The binder covers a largely helical surface of its target, an Immunity protein 63 domain-containing protein from Streptomycetaceae. This surface runs from a patch of tryptophan, proline and alanines, bordered by acidic side chains, along a helix bearing glutamates, to a loop that presents an arginine and a leucine. The binder is an 89-residue minibinder that meets it through its first and third helices. Structures and outcomes alike are computed here, so every statement about binding is a prediction rather than a measurement.

The target sequence is: MALEVSPELREILREPFGGGEGNPGFSFREIEFIIADRKLLLVGVAKISYQGSDETWRIPLSFEEEDYRAALASSPRPALEWFAMVVRENVIEWWHTRRLEPNMPFPARRLA

The starting design is: DEEHREIKRSLLNLIKSKMDKLEELMKSADPEEREEVVELYSEMKEIYKELKEASDSEDSLEKVYRKYRKVKRKLMRIHIRIYLRRIAQ

The predicted pose of the binder on its target:
């Protein structure tokens, strides 16, 4: 069975997020989705704005099948919005915990 | 060190936010769902207490963070179940 990520998900994730209560603002400039070996690899290039400074980071996220099923092309819009919320929360959480070097599929990297 | 103290502070805030979310989910949950949400709230509350007592070392903070992530994953799954059920009605 061919699995593909919903094309709507990239559009939903284009909206900026964060920016409140000690969080930076985030906006994705690029998002790549790769499904292999029952995992979804999401690689986002995000502009991060915090305290008057802008940084650009490449941030990889990995999701197991039980979680990324919501992001598939067959999923209803509410499931896609839920998954987008999960992605956004993971990015915000990464920023707060990045110095612990949490398990990611590979390290996040500052591009600029 | 001060960097680890800041991370601990951030983690405490993240856990509190999840406890608030679970409290909100209790309002939307049916009886079966509510039982699961209450259990997750209890788990998050225990993690919060453990984090408050943890040393500021990277190893201690990382251990608590891993426990948090496991419970957060369960929270994410019950959240979408409740959300989709409500929409289907």
């Amino acid at each position: 069975m061919a699995l593909e990520v919903s094309p709507e998900l990239r559009e939903i994730l284009r909206e900026p997020f964060g920016g409140g209560e000690g969080n930076p603002g985030f906006s994705f400039r690029e998002i790549e989705f790769i499904i292999a070996d029952r995992k979804l690899l999401l690689v986002g290039v995000a502009k991060i704005s915090y305290q008057g400074s802008d940084e650009t980071w490449r941030i990889p996220l990995s999701f197991e099948e039980e979680d990324y099923r919501a992001a598939l092309a067959s999923s209803p819009r509410p499931a896609l919005e839920w998954f987008a919320m999960v992605v956004r929360e993971n990015v915000i959480e990464w920023w707060h915990t990045r110095r612990l070097e949490p398990n990611m599929p590979f390290p996040a990297r500052r591009l600029a | 060190d001060e960097e680890h103290r800041e991370i601990k502070r951030s983690l405490l805030n993240l856990i509190k936010s999840k406890m608030d979310k679970l409290e909100e989910l209790m309002k939307s949950a049916d009886p079966e769902e509510r039982e699961e949400v209450v259990e997750l709230y209890s788990e998050m509350k225990e993690i919060y207490k453990e984090l408050k007592e943890a040393s500021d070392s990277e190893d201690s903070l990382e251990k608590v963070y891993r426990k948090y992530r496991k419970v957060k994953r369960k929270l994410m799954r019950i959240h979408i179940r409740i959300y989709l059920r409500r929409i289907a009605q």

In the starting model, the binder's I7 and L61 lie against the target's L100, its Y68 and K72 engage the target's E93, and its R73 and R77 pair with the target's D67. Its M76, H79 and I80 gather around the target's W82. Each variant is built on and compared with the baseline, the best design so far. All swaps are in the binder, and residues belong to the binder unless assigned to the target.

The first variant swaps L to I at position 14 and Y to F at position 68, and is level with the baseline by the score. On the first helix, isoleucine rests against the target's E93 as leucine does. On the third, phenylalanine lacks the hydroxyl that hydrogen-bonds to that glutamate and hardly reaches it. K18 gains a salt bridge to the same glutamate, which may compensate. Neither swap is kept.

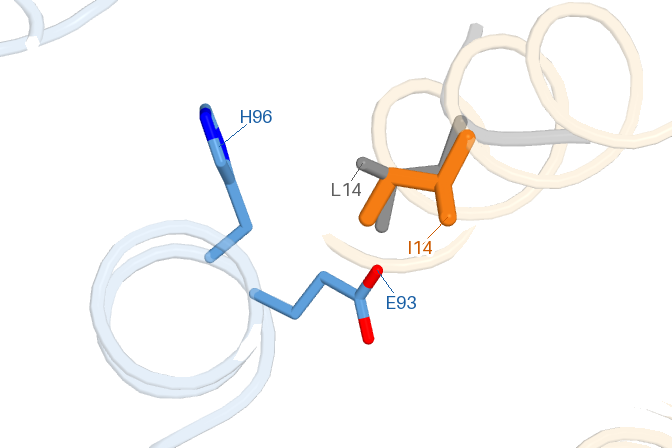
L to I at position 14 beside the target's E93 and H96, with the old side chain gray, the new one orange and target residues blue. Only one of the repeated predictions is pictured each time, with dashes for its possible hydrogen bonds; some don't hold up in repeat predictions, and the text doesn't count them.

Swapping R to S at position 66 and I to A at position 80 leaves the score about the same, and the baseline stands. Position 66 has no stable target contact in either form, while alanine still meets the target's W82. Position 80 thus appears to tolerate a small side chain.

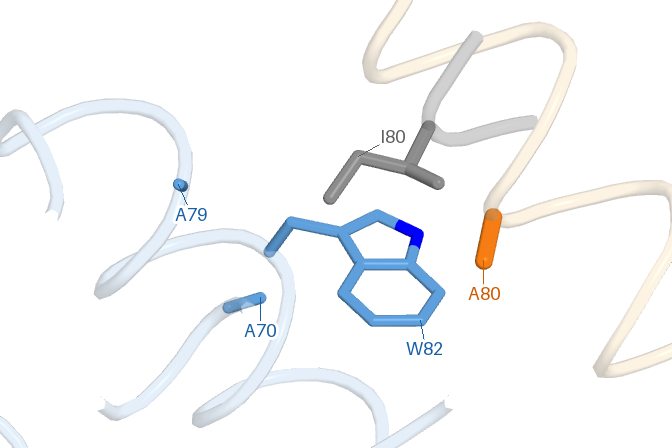
I to A at position 80, with the target's A70, A79 and W82.

A variant with E to I at position 3, E to R at position 58, K to L at position 72 and R to E at position 73 is inferior by the score. R58 gains a salt bridge to the target's E101, but positions 3, 72 and 73 lose theirs to the target's R99, E93 and D67, respectively. The hydrogen bond from K72 to the target's N90 also goes. Removing positive charge opposite an acidic surface is a plausible cause.

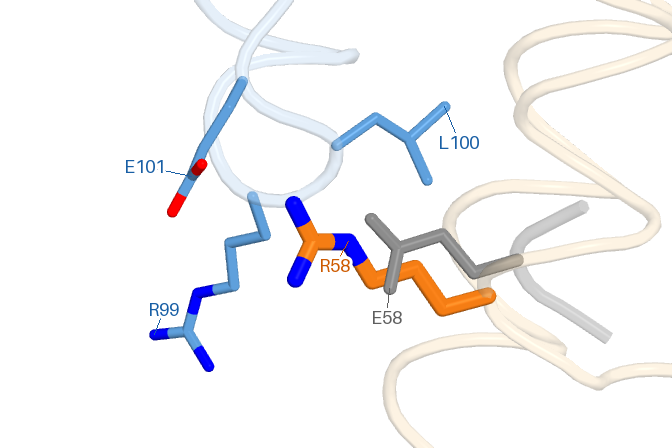
E to R at position 58, with the target's R99, L100 and E101.

With E to T at position 3 and L to F at position 61, the design scores on a par with the baseline and is not adopted. Threonine stays against the target's R99 without the salt bridge, and phenylalanine takes over leucine's contact with the target's L100. The charge pair at position 3 therefore seems dispensable.

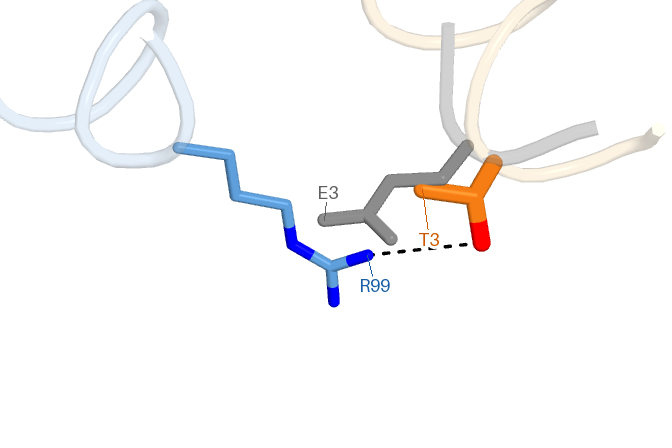
E to T at position 3, with the target's R99.

The combination of I to M at position 7, E to A at position 58, Y to R at position 65 and I to V at position 80 is inferior by the score. M7 and V80 retain their predecessors' contacts, and A58 gives up only a marginal one. R65 leaves the target's E93 and hydrogen-bonds to the backbone of its E101, while L11 parts from the target's T97. These mixed changes do not clearly explain the decline.

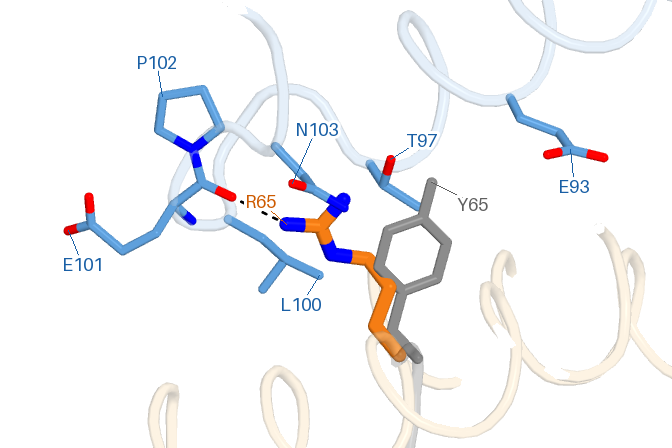
Y to R at position 65, with the target's E93, T97, L100 and E101.

Swapping L to F at position 61, R to A at position 66, R to S at position 73 and Y to H at position 83 gives an inferior score. H83 shifts from the target's P78 to its W82, and the short, neutral serine loses arginine's contact with the target's E64 and salt bridge to its D67. Since F61 and the removal of R66 are tolerated in earlier variants, positions 73 and 83 are the likelier causes.

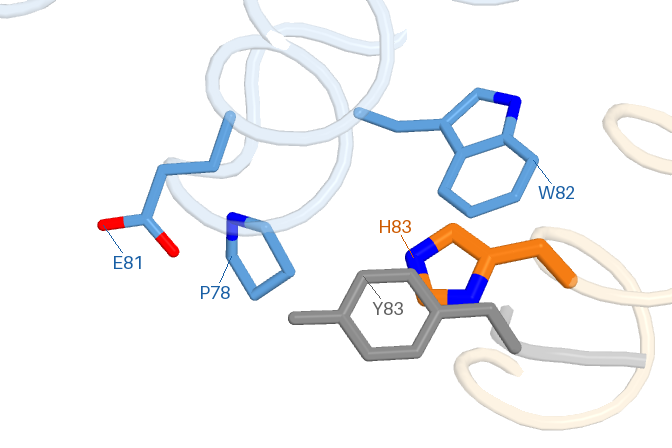
Y to H at position 83, with the target's P78, E81 and W82.

The variant carrying Y to T at position 65 and R to K at position 77 roughly matches the baseline, which stays in place. The smaller threonine loses tyrosine's contact with the target's E93 and only grazes its T97. Lysine moves the salt bridge at position 77 from the target's D67 to its E66. New contacts from E62 and R66 to the target's loop may offset the lost packing.

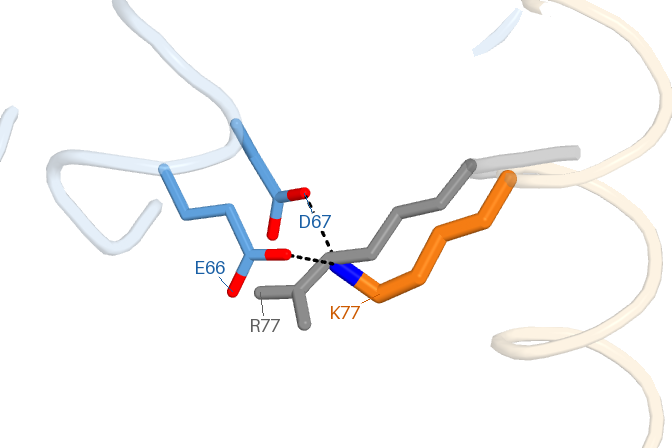
R to K at position 77, with the target's E66 and D67.

Swapping E to T at position 62 and M to N at position 76 yields a design far superior by the score, which becomes the baseline. Position 62 only brushes the target's L100 before and after. Methionine lies against the target's W82 and V86, whereas the shorter, polar asparagine scarcely reaches them. Elsewhere, Y65 gains contact with the target's L100 and R73 with its D67. The third helix may settle more comfortably, but the contacts do not account for so large a gain, and neither swap can be credited alone.

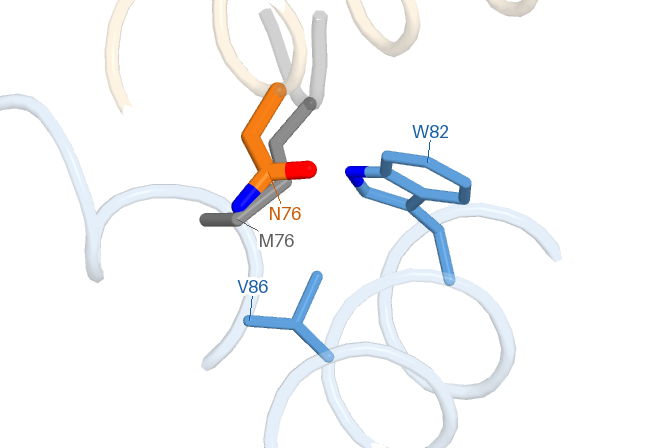
M to N at position 76, with the target's W82 and V86.

A variant with S to A at position 10, L to F at position 14, K to Q at position 52 and Y to H at position 65 is superior by the score, and all these swaps enter the baseline. A10 and H65 give up hydrogen bonds to the target's H96 and T97, respectively, but stay against those residues. Q52, on the second helix, makes no lasting contact. The broad ring of F14 spans the target's E93 and H96, where leucine meets only the glutamate. This wider cover may contribute, as may a new salt bridge from R66 to the target's E101.

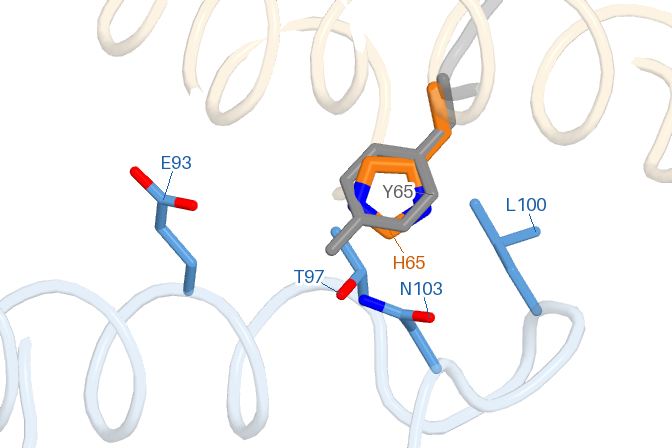
Y to H at position 65, with the target's E93, T97, L100 and N103.

Together, I to Y at position 7, K to R at position 72, R to K at position 73 and I to Y at position 80 are far inferior by the score. R72 preserves lysine's polar contacts, but K73 pairs with the target's E64 instead of its D67. Y80 trades the target's A71 for its A79. Y7 reaches the target's T97 and L100 while L11, L61 and H65 lose contacts there, suggesting that the ring crowds out its neighbours.

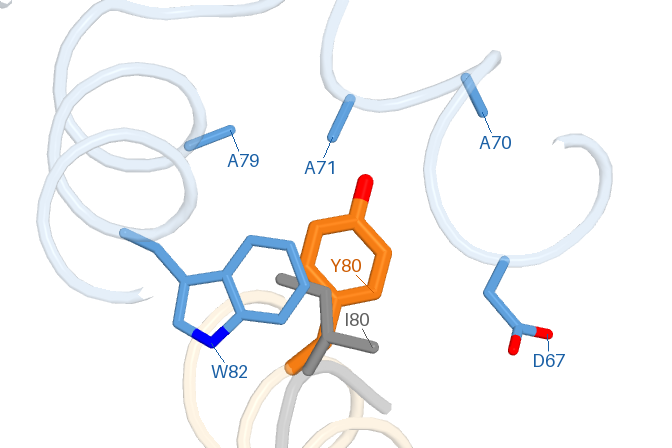
I to Y at position 80, with the target's A70, A71, A79 and W82.

The score is essentially unchanged by K to E at position 16, T to I at position 62, H to Y at position 65 and R to A at position 66, and none is retained. Position 16 stays out of contact. I62 picks up the target's L100 as position 65 releases it, and A66 forfeits the salt bridge to the target's E101. That bridge seems either minor or replaceable by packing.

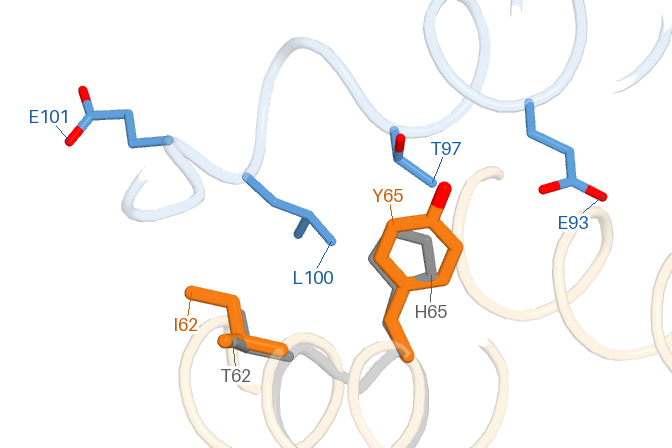
H to Y at position 65 and T to I at position 62, with the target's E93, T97, L100 and E101.

With N to I at position 76 and Y to D at position 83, the variant is inferior by the score. Isoleucine adds contact with the target's Y68, but aspartate loses tyrosine's packing against the target's P78 and W82 and its hydrogen bond to the proline's backbone. R73 also separates from the target's E64 and D67. A short, charged side chain probably suits the nonpolar patch poorly, although either swap could be responsible.

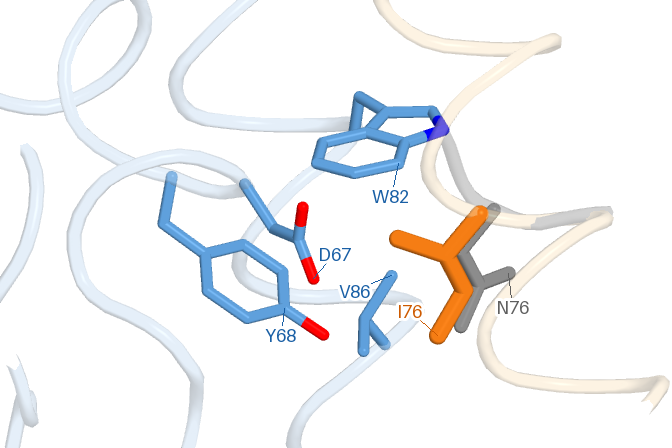
N to I at position 76, with the target's D67, Y68, W82 and V86.

Swapping E to K at position 58, D to E at position 59, R to K at position 66 and I to F at position 80 produces an inferior score. K58 meets the target's L100, E59 makes no stable contact, and K66 drops the bridge to the target's E101. Phenylalanine extends isoleucine's footprint to the target's A70 and A79, yet R73 loses its salt bridge to the target's D67 and H79 its hydrogen bond to the target's W82.

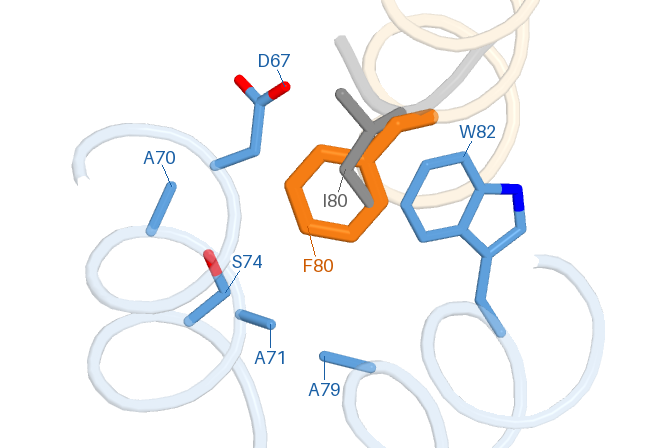
I to F at position 80, with the target's A70, A71, A79 and W82.

A variant limited to E to K at position 58 and I to F at position 80 is also inferior by the score, so the swaps at positions 59 and 66 are not needed for a decline. The same polar contacts of R73 and H79 disappear. Their nearness to position 80 suggests that the bulky ring disturbs them, though K58 cannot be excluded.

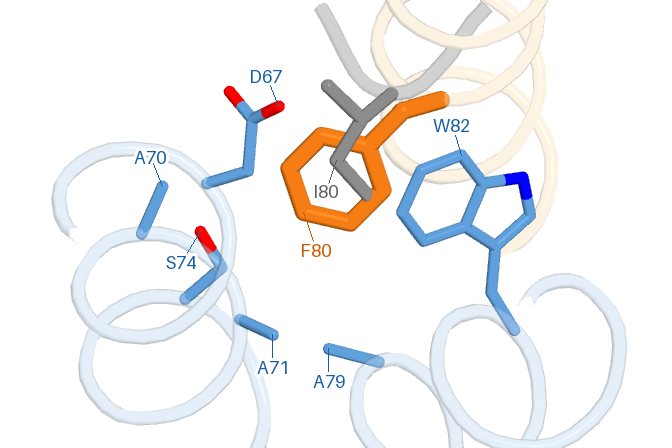
I to F at position 80, with the target's D67, A70, A71, S74, A79 and W82.

The set of F to I at position 14, N to S at position 76, R to Q at position 77 and I to A at position 87 proves inferior by the score. I14 no longer reaches the target's H96, S76 only skims its W82, and Q77 holds its D67 by a hydrogen bond in place of a salt bridge. A87 loses a marginal contact, and H79 comes away from the target's W82. Thinner contact at several sites may add up to the loss.

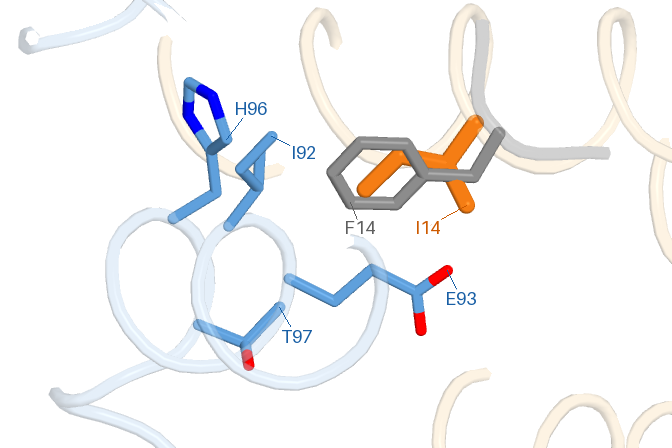
F to I at position 14, with the target's I92, E93, H96 and T97.

Swapping I to K at position 7, L to V at position 61, R to A at position 66 and I to V at position 87 makes the design far inferior by the score. The valines preserve the earlier contacts, and A66 loses a salt bridge whose absence an earlier variant tolerates. Lysine, however, brings a positive charge against the target's nonpolar L100 and close to its R99, and this mismatch is the likeliest cause. N76 and H79 also lose interactions with the target's W82.

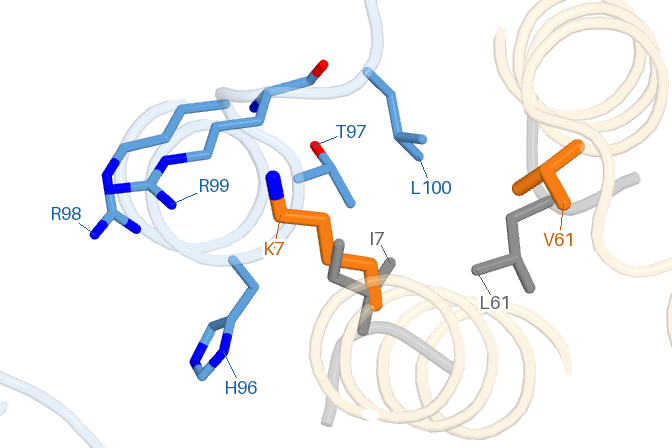
I to K at position 7 and L to V at position 61, with the target's H96, T97, R99 and L100.

The best design overall carries A10, F14, Q52, T62, H65 and N76. It is far superior to the starting design by the score, and its interface is predicted with confidence.

Its sequence is: DEEHREIKRALLNFIKSKMDKLEELMKSADPEEREEVVELYSEMKEIYKELQEASDSEDSLTKVHRKYRKVKRKLNRIHIRIYLRRIAQ

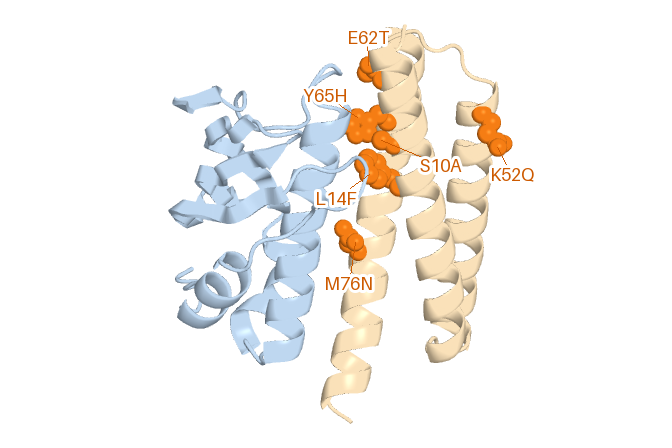
The whole final complex, with the target pale blue, the binder pale orange and side chains that differ from the start as orange spheres.

The predictions favor a binder that combines nonpolar cover at both ends of this surface with positive charge opposite its acidic residues. Because swaps are always tested in groups, individual preferences remain inferences. Near the loop, the models favor aliphatic I7, L11 and L61 against the target's T97 and L100, and aromatic F14 across its E93 and H96. In the middle, they favor K72 facing the target's N90 and E93, and especially R73 facing its D67, since every variant replacing that arginine is inferior. Around the target's W82 and P78, they favor a compact, polar N76, a hydrogen-bonding H79, a modest nonpolar residue such as I80 and an aromatic Y83. Positions 3, 65 and 66 appear more forgiving. The predictions argue against a positive charge or large ring at position 7, an aromatic ring at position 80, an acidic residue at position 73 or 83, and extra packing gained at the expense of neighbouring polar contacts.